The starting design is an antibody Fv modelled against an RNA methyltransferase from Actinomycetes, possibly just one domain of the enzyme. All structures and binding effects described here are inferred by computation, not observed.

Target sequence: MVVLDPPRAGAGRKTVEHLSSLGARRIAYVACDPAALARDLAYFRDGGYRVRTLRVFDLFPMTHHVECVAILEPAEKGR

Starting design: VH: QVQLVESGGGVVQPGRSLRLSCAASGFTDDINIEHWVRQTTGKGLEWVAIIVDFIDFTYYADSVKGRLTISRDNSKNTLYLQMNSLRVEDTALYYCAREVKDAKTGELLMAIWGQGTMVTVSS VL: DIQMTQSPSTLSASVGDRVTITCRASQSVDDLLAWYQQKPGKAPNLLIYKASSLKSGVPSRFSGSGSGTEFTLTISSLQPDDFATYYCQQDYERWTFGQGTRVEIK

Predicted complex (target, then binder):
Amino acid sequence: MVVLDPPRAGAGRKTVEHLSSLGARRIAYVACDPAALARDLAYFRDGGYRVRTLRVFDLFPMTHHVECVAILEPAEKGR
Amino acid sequence: QVQLVESGGGVVQPGRSLRLSCAASGFTDDINIEHWVRQTTGKGLEWVAIIVDFIDFTYYADSVKGRLTISRDNSKNTLYLQMNSLRVEDTALYYCAREVKDAKTGELLMAIWGQGTMVTVSS
Amino acid sequence: DIQMTQSPSTLSASVGDRVTITCRASQSVDDLLAWYQQKPGKAPNLLIYKASSLKSGVPSRFSGSGSGTEFTLTISSLQPDDFATYYCQQDYERWTFGQGTRVEIK
Repeated sequence: MVVLDPPRAGAGRKTVEHLSSLGARRIAYVACDPAALARDLAYFRDGGYRVRTLRVFDLFPMTHHVECVAILEPAEKGR
Repeated sequence: QVQLVESGGGVVQPGRSLRLSCAASGFTDDINIEHWVRQTTGKGLEWVAIIVDFIDFTYYADSVKGRLTISRDNSKNTLYLQMNSLRVEDTALYYCAREVKDAKTGELLMAIWGQGTMVTVSS
Repeated sequence: DIQMTQSPSTLSASVGDRVTITCRASQSVDDLLAWYQQKPGKAPNLLIYKASSLKSGVPSRFSGSGSGTEFTLTISSLQPDDFATYYCQQDYERWTFGQGTRVEIK
């Protein structure tokens, strides 16, 4: 399992491409920003991963922060 | 040529409902990271909501939580904004916007916008 | 929400002028700052993302700089097509826009 806790800007396309090439069976993605989350998950999808689970927490209403944990896994071959 | 076209705007009384549509055409990807953004003379541009279709993720501005709902019909390639319990403050020109990859860097950017549909809430 | 304040609100300039617009955030947004151009009756058009990265297809006379709380958009030599309203936008915490800067013919 690879655990990714990127900065608020996200991991970015190049980092996600590199991580995707390593062939990990599971990736845990921890995020606090919905824009970075959306883009990085799309980059992982391009890299052959799918979201197995996503949990989203809105625990800090005064700060407007979202806490997210996504578990990623390799998508089926040919998909 | 990629295109987004909003529709469904109109004049309604406070407390009423409207459903906005955003029809997408010409896109070759199915990433579908899409937004609603509204614009007024007084408050300018205000982000309203995001949908990340492929993971069933939605998120809303605090000013619209519980009243507005973003959704998508993939068979029609159409984004929706269901607007309930409308207030005068919801009066705006409503845009849909879609994230697309930059041709040079591949970064996803909020770069494709429709021309907007006008919603007026007044008694 | 993070407040974005632009200055000036209106700017008069001539073709060929160097134009600078500033955007100040109420708290640090790192480099997560975009610039848009909008003409009357049209949707916003993205110019710059991540403070200084030029979107593909945007003329090289546009440039952006800054980080944290202060950002600038520079047009090195104003062209007739550049008379428009310009907005900054942060995506560090949700999405918020500045109030706009209108660039008009002197």

The Fv sits across a target helix that includes Pro34, Ala38, Arg39 and Arg45. Heavy CDR-H2 lays hydrophobic side chains between this helix and the neighbouring strand, while CDR-H1 and CDR-H3 meet the helix's charged residues. Light CDR-L3 reaches the helix and the target loops around Arg8 and His64. Numbering runs sequentially along each chain, and binder residues are marked heavy or light. Each variant is made from, and compared with, the best design so far, called the reference.

What does heavy p.Ile31Leu do in CDR-H1, where isoleucine only grazes target Ala42, Arg45 and Asp46? Predicted affinity rises, and this variant becomes the reference. Leucine packs against target Ala42 and Arg45, probably because branching farther from the backbone suits the helix surface. Elsewhere, light Asp91 gains a backbone hydrogen bond to target Arg39, and heavy Ile33 loses its packing on target Ala38.

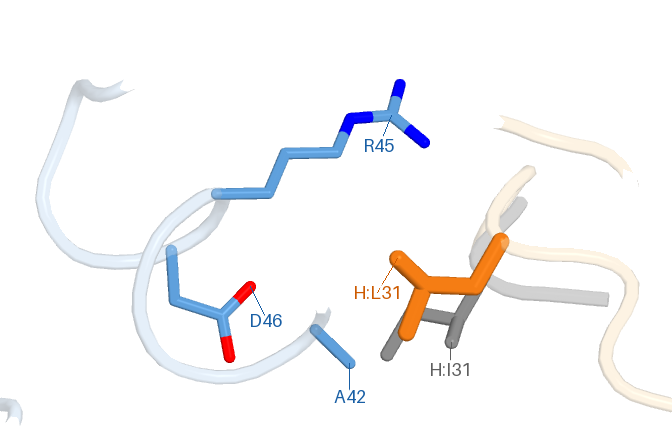
Heavy p.Ile31Leu beside target Ala42, Arg45 and Asp46, with the old side chain gray, the new one orange and the target blue. These views use one predicted model apiece and draw its polar contacts as dashes; the text goes by what most predictions agree on, which may be fewer bonds.

What follows from heavy p.Phe54Ile / light p.Tyr92Trp? Heavy Phe54 in CDR-H2 covers target Leu41, Ala42 and Arg45, and light Tyr92 in CDR-L3 rests on target Arg8 and Ala9. Predicted affinity falls steeply. The complex cannot be placed with confidence, so there are no new contacts to interpret, and neither mutation can be blamed alone.

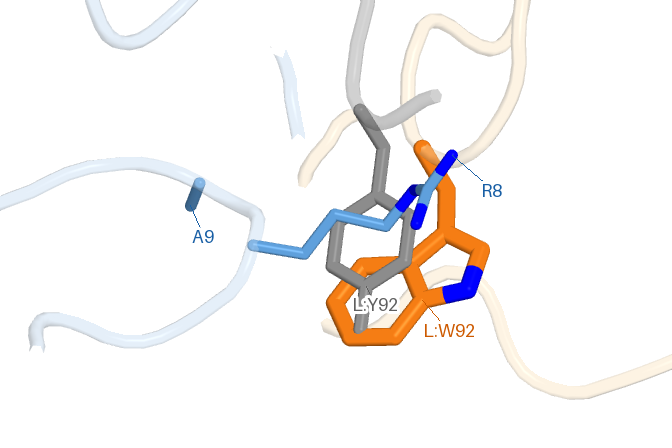
Light p.Tyr92Trp with target Arg8 and Ala9.

How does heavy p.Lys101Pro / light p.Arg94Gly fare? Heavy Lys101 in CDR-H3 forms a salt bridge with target Asp46, while light Arg94 in CDR-L3 packs on target Pro34 and hydrogen-bonds to target Asp33 and His64. The pair is expected to hurt badly. Proline makes no lasting contact, glycine merely brushes target Asp33, and CDR-H3 contacts rearrange. Lost polar interactions could be responsible, as could altered loop shapes, since proline restricts a backbone and glycine loosens it.

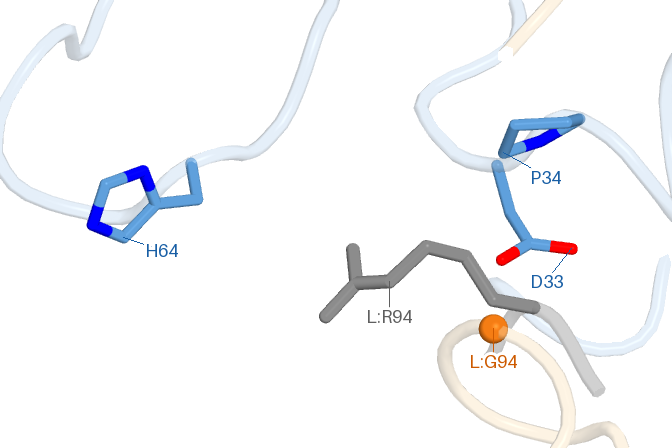
Light p.Arg94Gly with target Asp33, Pro34 and His64.

What about heavy p.Ile55Val / light p.Asp30Ser? Heavy Ile55 in CDR-H2 lies against target Leu41 and Val51, and light Asp30 in CDR-L1 skims target Ala9. This variant is superior by the computed score, and both mutations enter the reference. Valine keeps both contacts and adds target Leu54, while serine has no stable partner. The shorter side chain may settle more closely between helix and strand, though this pair alone cannot assign the credit.

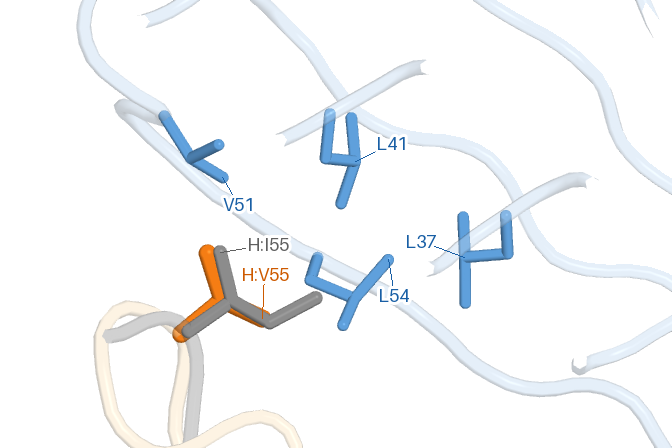
Heavy p.Ile55Val among target Leu37, Leu41, Val51 and Leu54.

How does CDR-H2 respond to heavy p.Ile50Gln / p.Tyr59Thr? Heavy Ile50 lightly touches target Ala38, whereas heavy Tyr59 packs on target Pro34 and Val66 and hydrogen-bonds to the backbone of target His64. Predicted affinity falls sharply. Glutamine only grazes target Ala35, threonine holds no contact, and heavy Phe57 and Asp62 lose their contacts with target Leu37 and His64, respectively. Threonine probably lacks the ring's reach, but glutamine may share the blame.

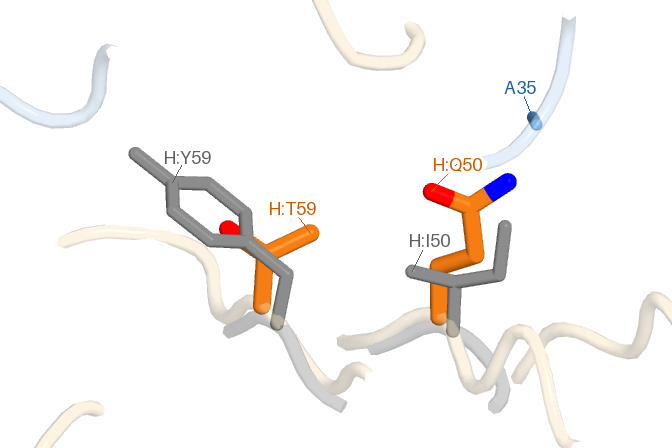
Heavy p.Ile50Gln / p.Tyr59Thr near target Ala35, with the old binder superimposed on the new pose.

What happens with heavy p.Phe54Gly, at the ring that spans target Leu41, Ala42 and Arg45? The variant is far inferior by the computed score. Glycine has no side chain to cover that surface and makes no consistent contact. This single mutation suggests that the ring is a major anchor on the helix.

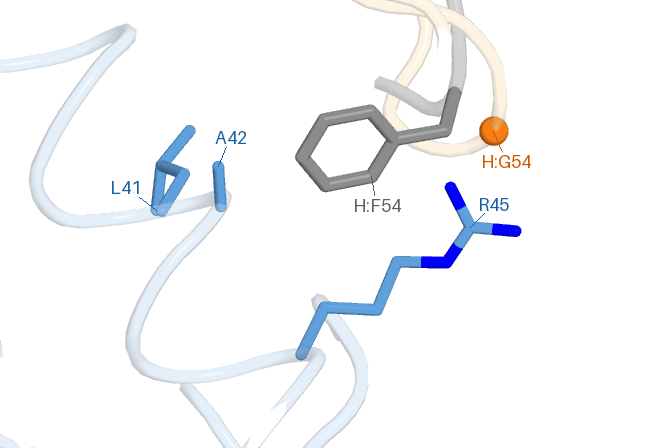
Heavy p.Phe54Gly with target Leu41, Ala42 and Arg45.

What is the effect of heavy p.Leu31Arg / light p.Asp91Leu? Heavy Leu31 packs on target Ala42 and Arg45, and light Asp91 in CDR-L3 holds target Arg39 through a salt bridge and a backbone hydrogen bond. Together they are expected to hurt. Arginine keeps target Ala42 and gains a salt bridge to target Asp46, but gives up the packing on Arg45. Light Leu91 retains only the backbone bond. The new charge pair apparently fails to repay the combined losses.

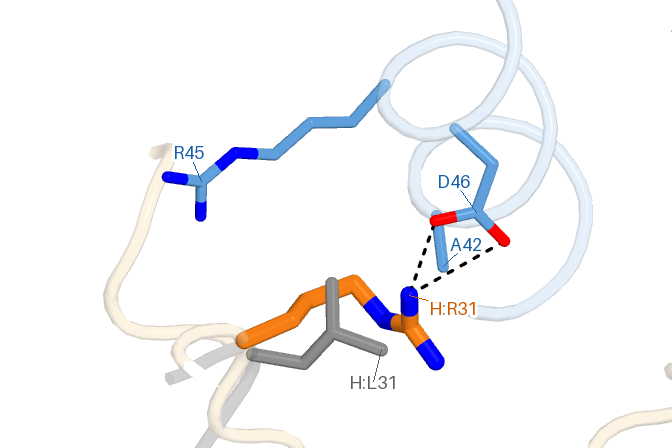
Heavy p.Leu31Arg beside target Ala42, Arg45 and Asp46.

What comes of light p.Glu93Ser in CDR-L3, where glutamate packs against target Arg8 and forms a salt bridge with it? Predicted affinity hardly moves, so the reference stays. Serine makes only glancing contact with target Arg8 and Asp33. The bridge seems to add little, perhaps because water satisfies these charges about equally well.

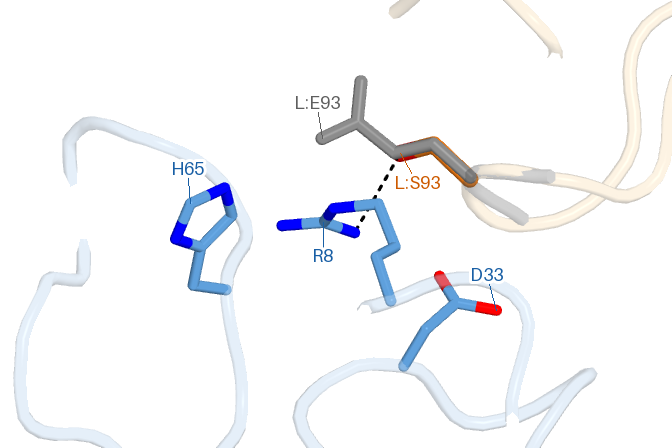
Light p.Glu93Ser near target Arg8, Asp33 and His65.

How does heavy p.Leu108Ile play out in CDR-H3? Leucine packs on target Arg39 and Tyr43, with a backbone hydrogen bond to the latter. The variant is about level by the computed score and is not kept. Isoleucine preserves the Tyr43 interactions and trades target Arg39 for Ala42, which heavy Phe54 stops packing against. Contact appears to be redistributed without a net gain.

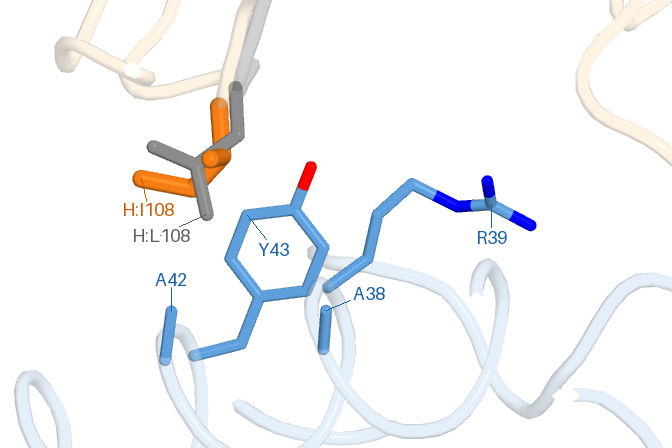
Heavy p.Leu108Ile with target Ala38, Arg39, Ala42 and Tyr43.

What does light p.Ser30Asp do, restoring the original residue where serine has no regular partner? It is expected neither to help nor to hurt, and serine stays. Aspartate again just skims target Ala9. Since this position makes so little difference, the earlier paired gain most likely came from heavy p.Ile55Val.

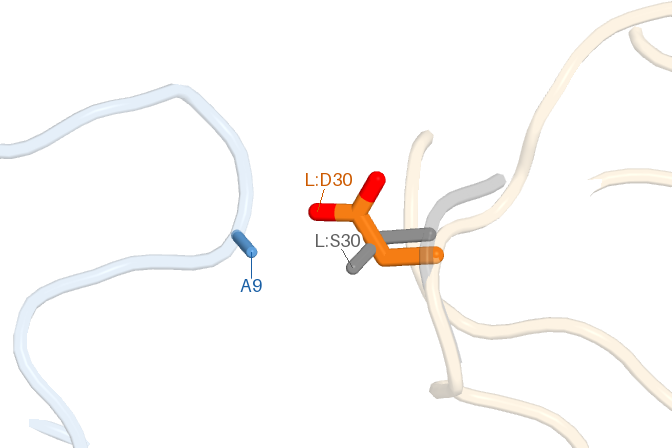
Light p.Ser30Asp near target Ala9.

And heavy p.Asp30Gln in CDR-H1, where aspartate meets target Arg45 with both a salt bridge and a backbone hydrogen bond? Predicted affinity holds roughly steady, and the reference is unchanged. Glutamine loses the bridge but keeps the backbone bond, suggesting that a negative charge is optional here.

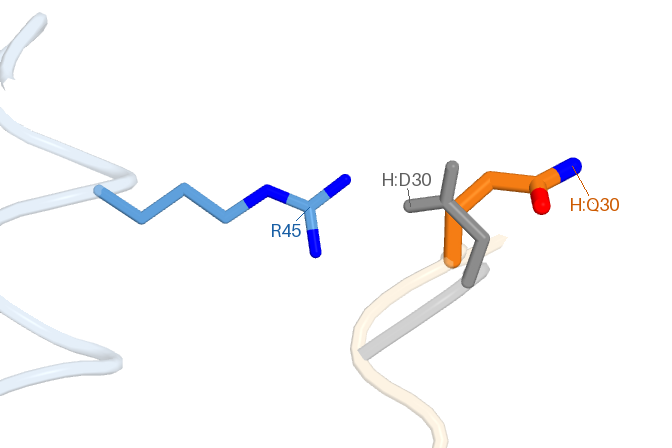
Heavy p.Asp30Gln with target Arg45.

Where does heavy p.Leu31Phe / p.Phe57Leu lead? Heavy Leu31 rests on target Ala42 and Arg45, while heavy Phe57 in CDR-H2 spans target Pro34, Leu37, Leu54 and Val56. The result is inferior by the computed score. Heavy Phe31 keeps the same partners, but heavy Leu57 reaches only target Leu37 and Leu54, and several polar contacts shift elsewhere. Poorer coverage of the hydrophobic patch is a plausible cause, although the mutations are not separated.

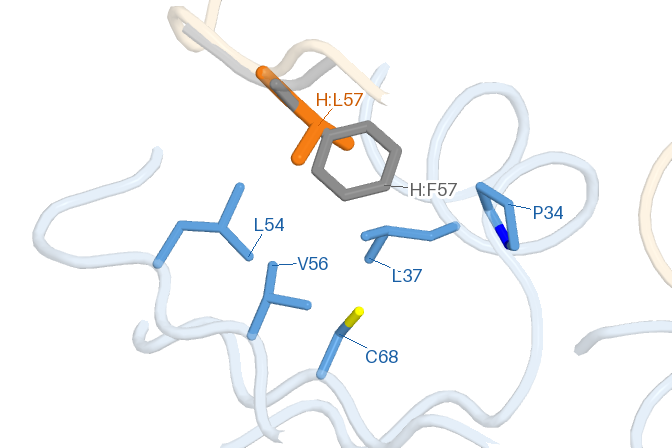
Heavy p.Phe57Leu among target Pro34, Leu37, Leu54, Val56 and Cys68.

What results from heavy p.Val52Met / light p.Glu93Arg? Heavy Val52 in CDR-H2 sits on target Ala38, and light Glu93 pairs with target Arg8. Predicted affinity is essentially unchanged, and neither mutation is kept. Methionine adds target Leu37, while heavy Phe54 loses its packing on target Ala42 and Arg45. Arginine brings a like charge near target Arg8 but hydrogen-bonds to the backbone of target Thr63. Gains and losses may cancel, and light position 93 again looks tolerant.

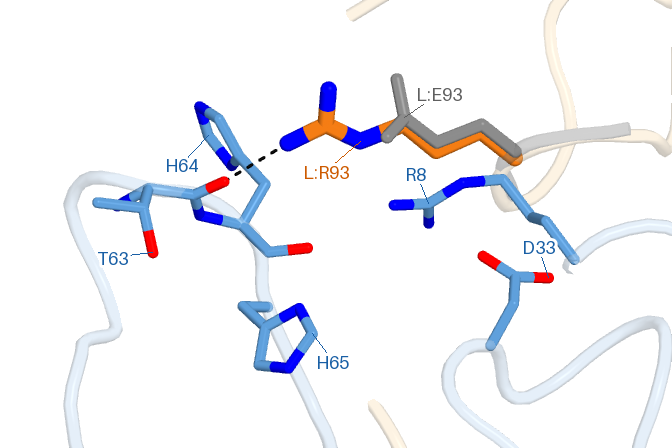
Light p.Glu93Arg near target Arg8, Asp33, Thr63, His64 and His65.

What does heavy p.Phe57Val do at the ring lying over target Pro34, Leu37, Leu54 and Val56? Predicted affinity falls. Valine retains only target Leu54, and although heavy Tyr59 picks up target Leu37, polar contacts with target Arg13 and Arg45 are lost. As with leucine, a smaller aliphatic side chain seems unable to cover this broad patch.

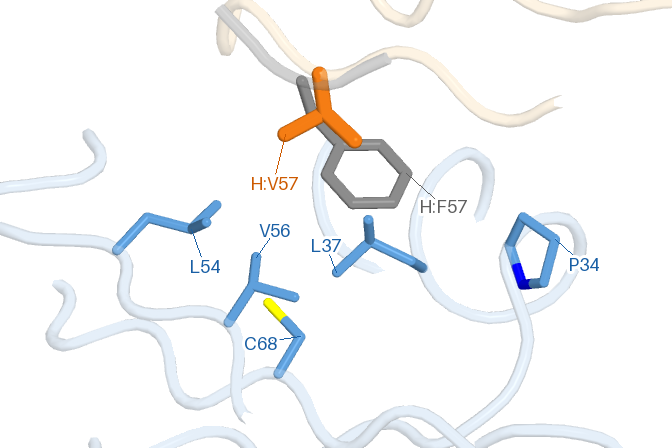
Heavy p.Phe57Val among target Pro34, Leu37, Leu54, Val56 and Cys68.

How does light p.Tyr92Trp behave alone, replacing the tyrosine on target Arg8 and Ala9? It is expected to hurt. Tryptophan packs on the same residues, so its own contacts do not explain the decline, but neighbouring light Asp91 loses its backbone hydrogen bond to target Arg39. The larger ring may nudge the loop. The drop is milder than when it accompanied heavy p.Phe54Ile, which suggests that mutation was also costly.

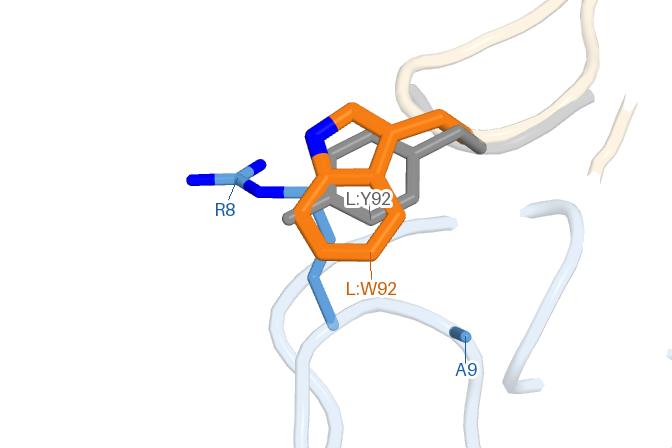
Light p.Tyr92Trp beside target Arg8 and Ala9.

What happens under heavy p.Leu108Gln, where leucine lies against target Arg39 and Tyr43? Predicted affinity rises, and glutamine joins the reference. It keeps both partners and the backbone hydrogen bond to target Tyr43, and adds target Ala42. Heavy Phe54 loses its packing on that alanine, and heavy Asp30 its backbone bond to target Arg45. Unlike isoleucine, glutamine reaches Ala42 without leaving Arg39, so its length and polar tip may suit this mixed surface.

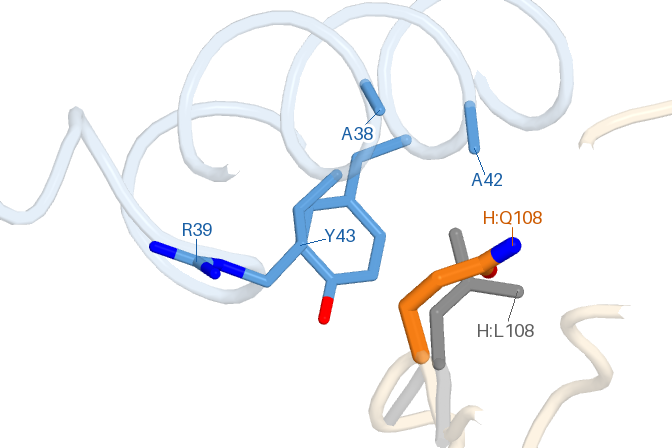
Heavy p.Leu108Gln with target Ala38, Arg39, Ala42 and Tyr43.

What about heavy p.Asp29Ser, at a CDR-H1 position with no persistent target contact? The variant is roughly equal by the computed score, and aspartate stays. Serine finds no partner either, which probably explains the indifference.

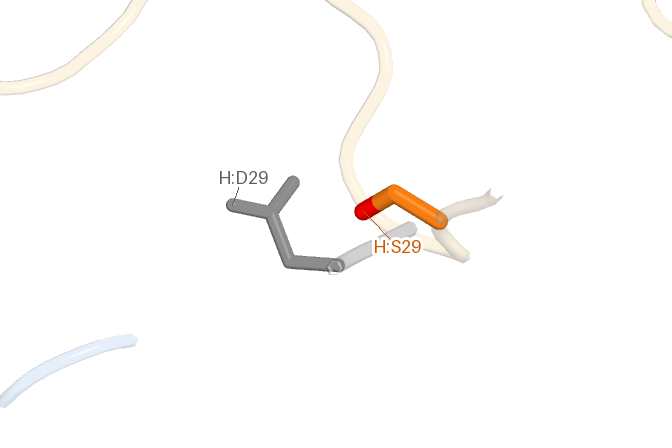
Heavy p.Asp29Ser, with no target residue near enough to be drawn.

The best design overall carries heavy p.Ile31Leu / p.Ile55Val / p.Leu108Gln and light p.Asp30Ser. It is far superior to the start by the computed score, and its interface is predicted with confidence.

Final design: VH: QVQLVESGGGVVQPGRSLRLSCAASGFTDDLNIEHWVRQTTGKGLEWVAIIVDFVDFTYYADSVKGRLTISRDNSKNTLYLQMNSLRVEDTALYYCAREVKDAKTGEQLMAIWGQGTMVTVSS VL: DIQMTQSPSTLSASVGDRVTITCRASQSVSDLLAWYQQKPGKAPNLLIYKASSLKSGVPSRFSGSGSGTEFTLTISSLQPDDFATYYCQQDYERWTFGQGTRVEIK

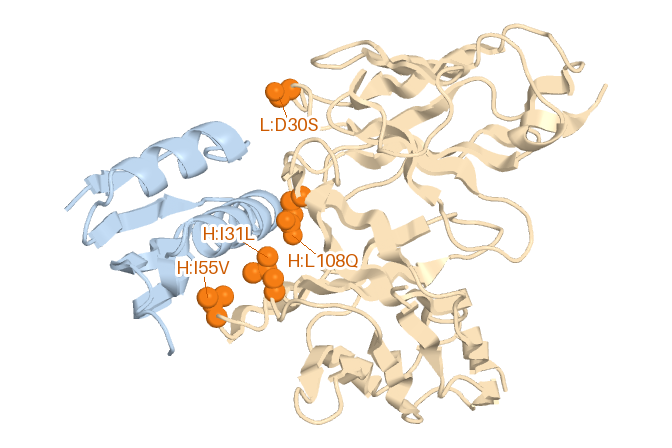
The whole final complex, with the target pale blue, the binder pale orange and the side chains that differ from the start as orange spheres.

For this target, the predictions favor an aromatic core in CDR-H2. Heavy Phe54 covers target Leu41 and Arg45, and heavy Phe57 spans target Pro34, Leu37, Leu54 and Val56. Heavy Tyr59, on target Pro34 and Val66, also looks worth keeping, though it is changed only in a pair. Around this core, the predicted gains come from side chains that fit more closely: leucine at heavy 31 against the helix, valine at heavy 55 between helix and strand, and glutamine at heavy 108 across target Arg39, Ala42 and Tyr43.

On the evidence of paired mutations, the predictions also favor retaining heavy Lys101 opposite target Asp46, light Asp91 opposite target Arg39, and light Arg94 near target Asp33 and His64. Charge appears optional at heavy 29 and 30 and at light 30 and 93, so a modelled salt bridge is not automatically valuable. The changes to avoid are shrinking the CDR-H2 rings, enlarging light Tyr92 to tryptophan, and replacing the charged CDR-H3 and CDR-L3 contacts with proline and glycine.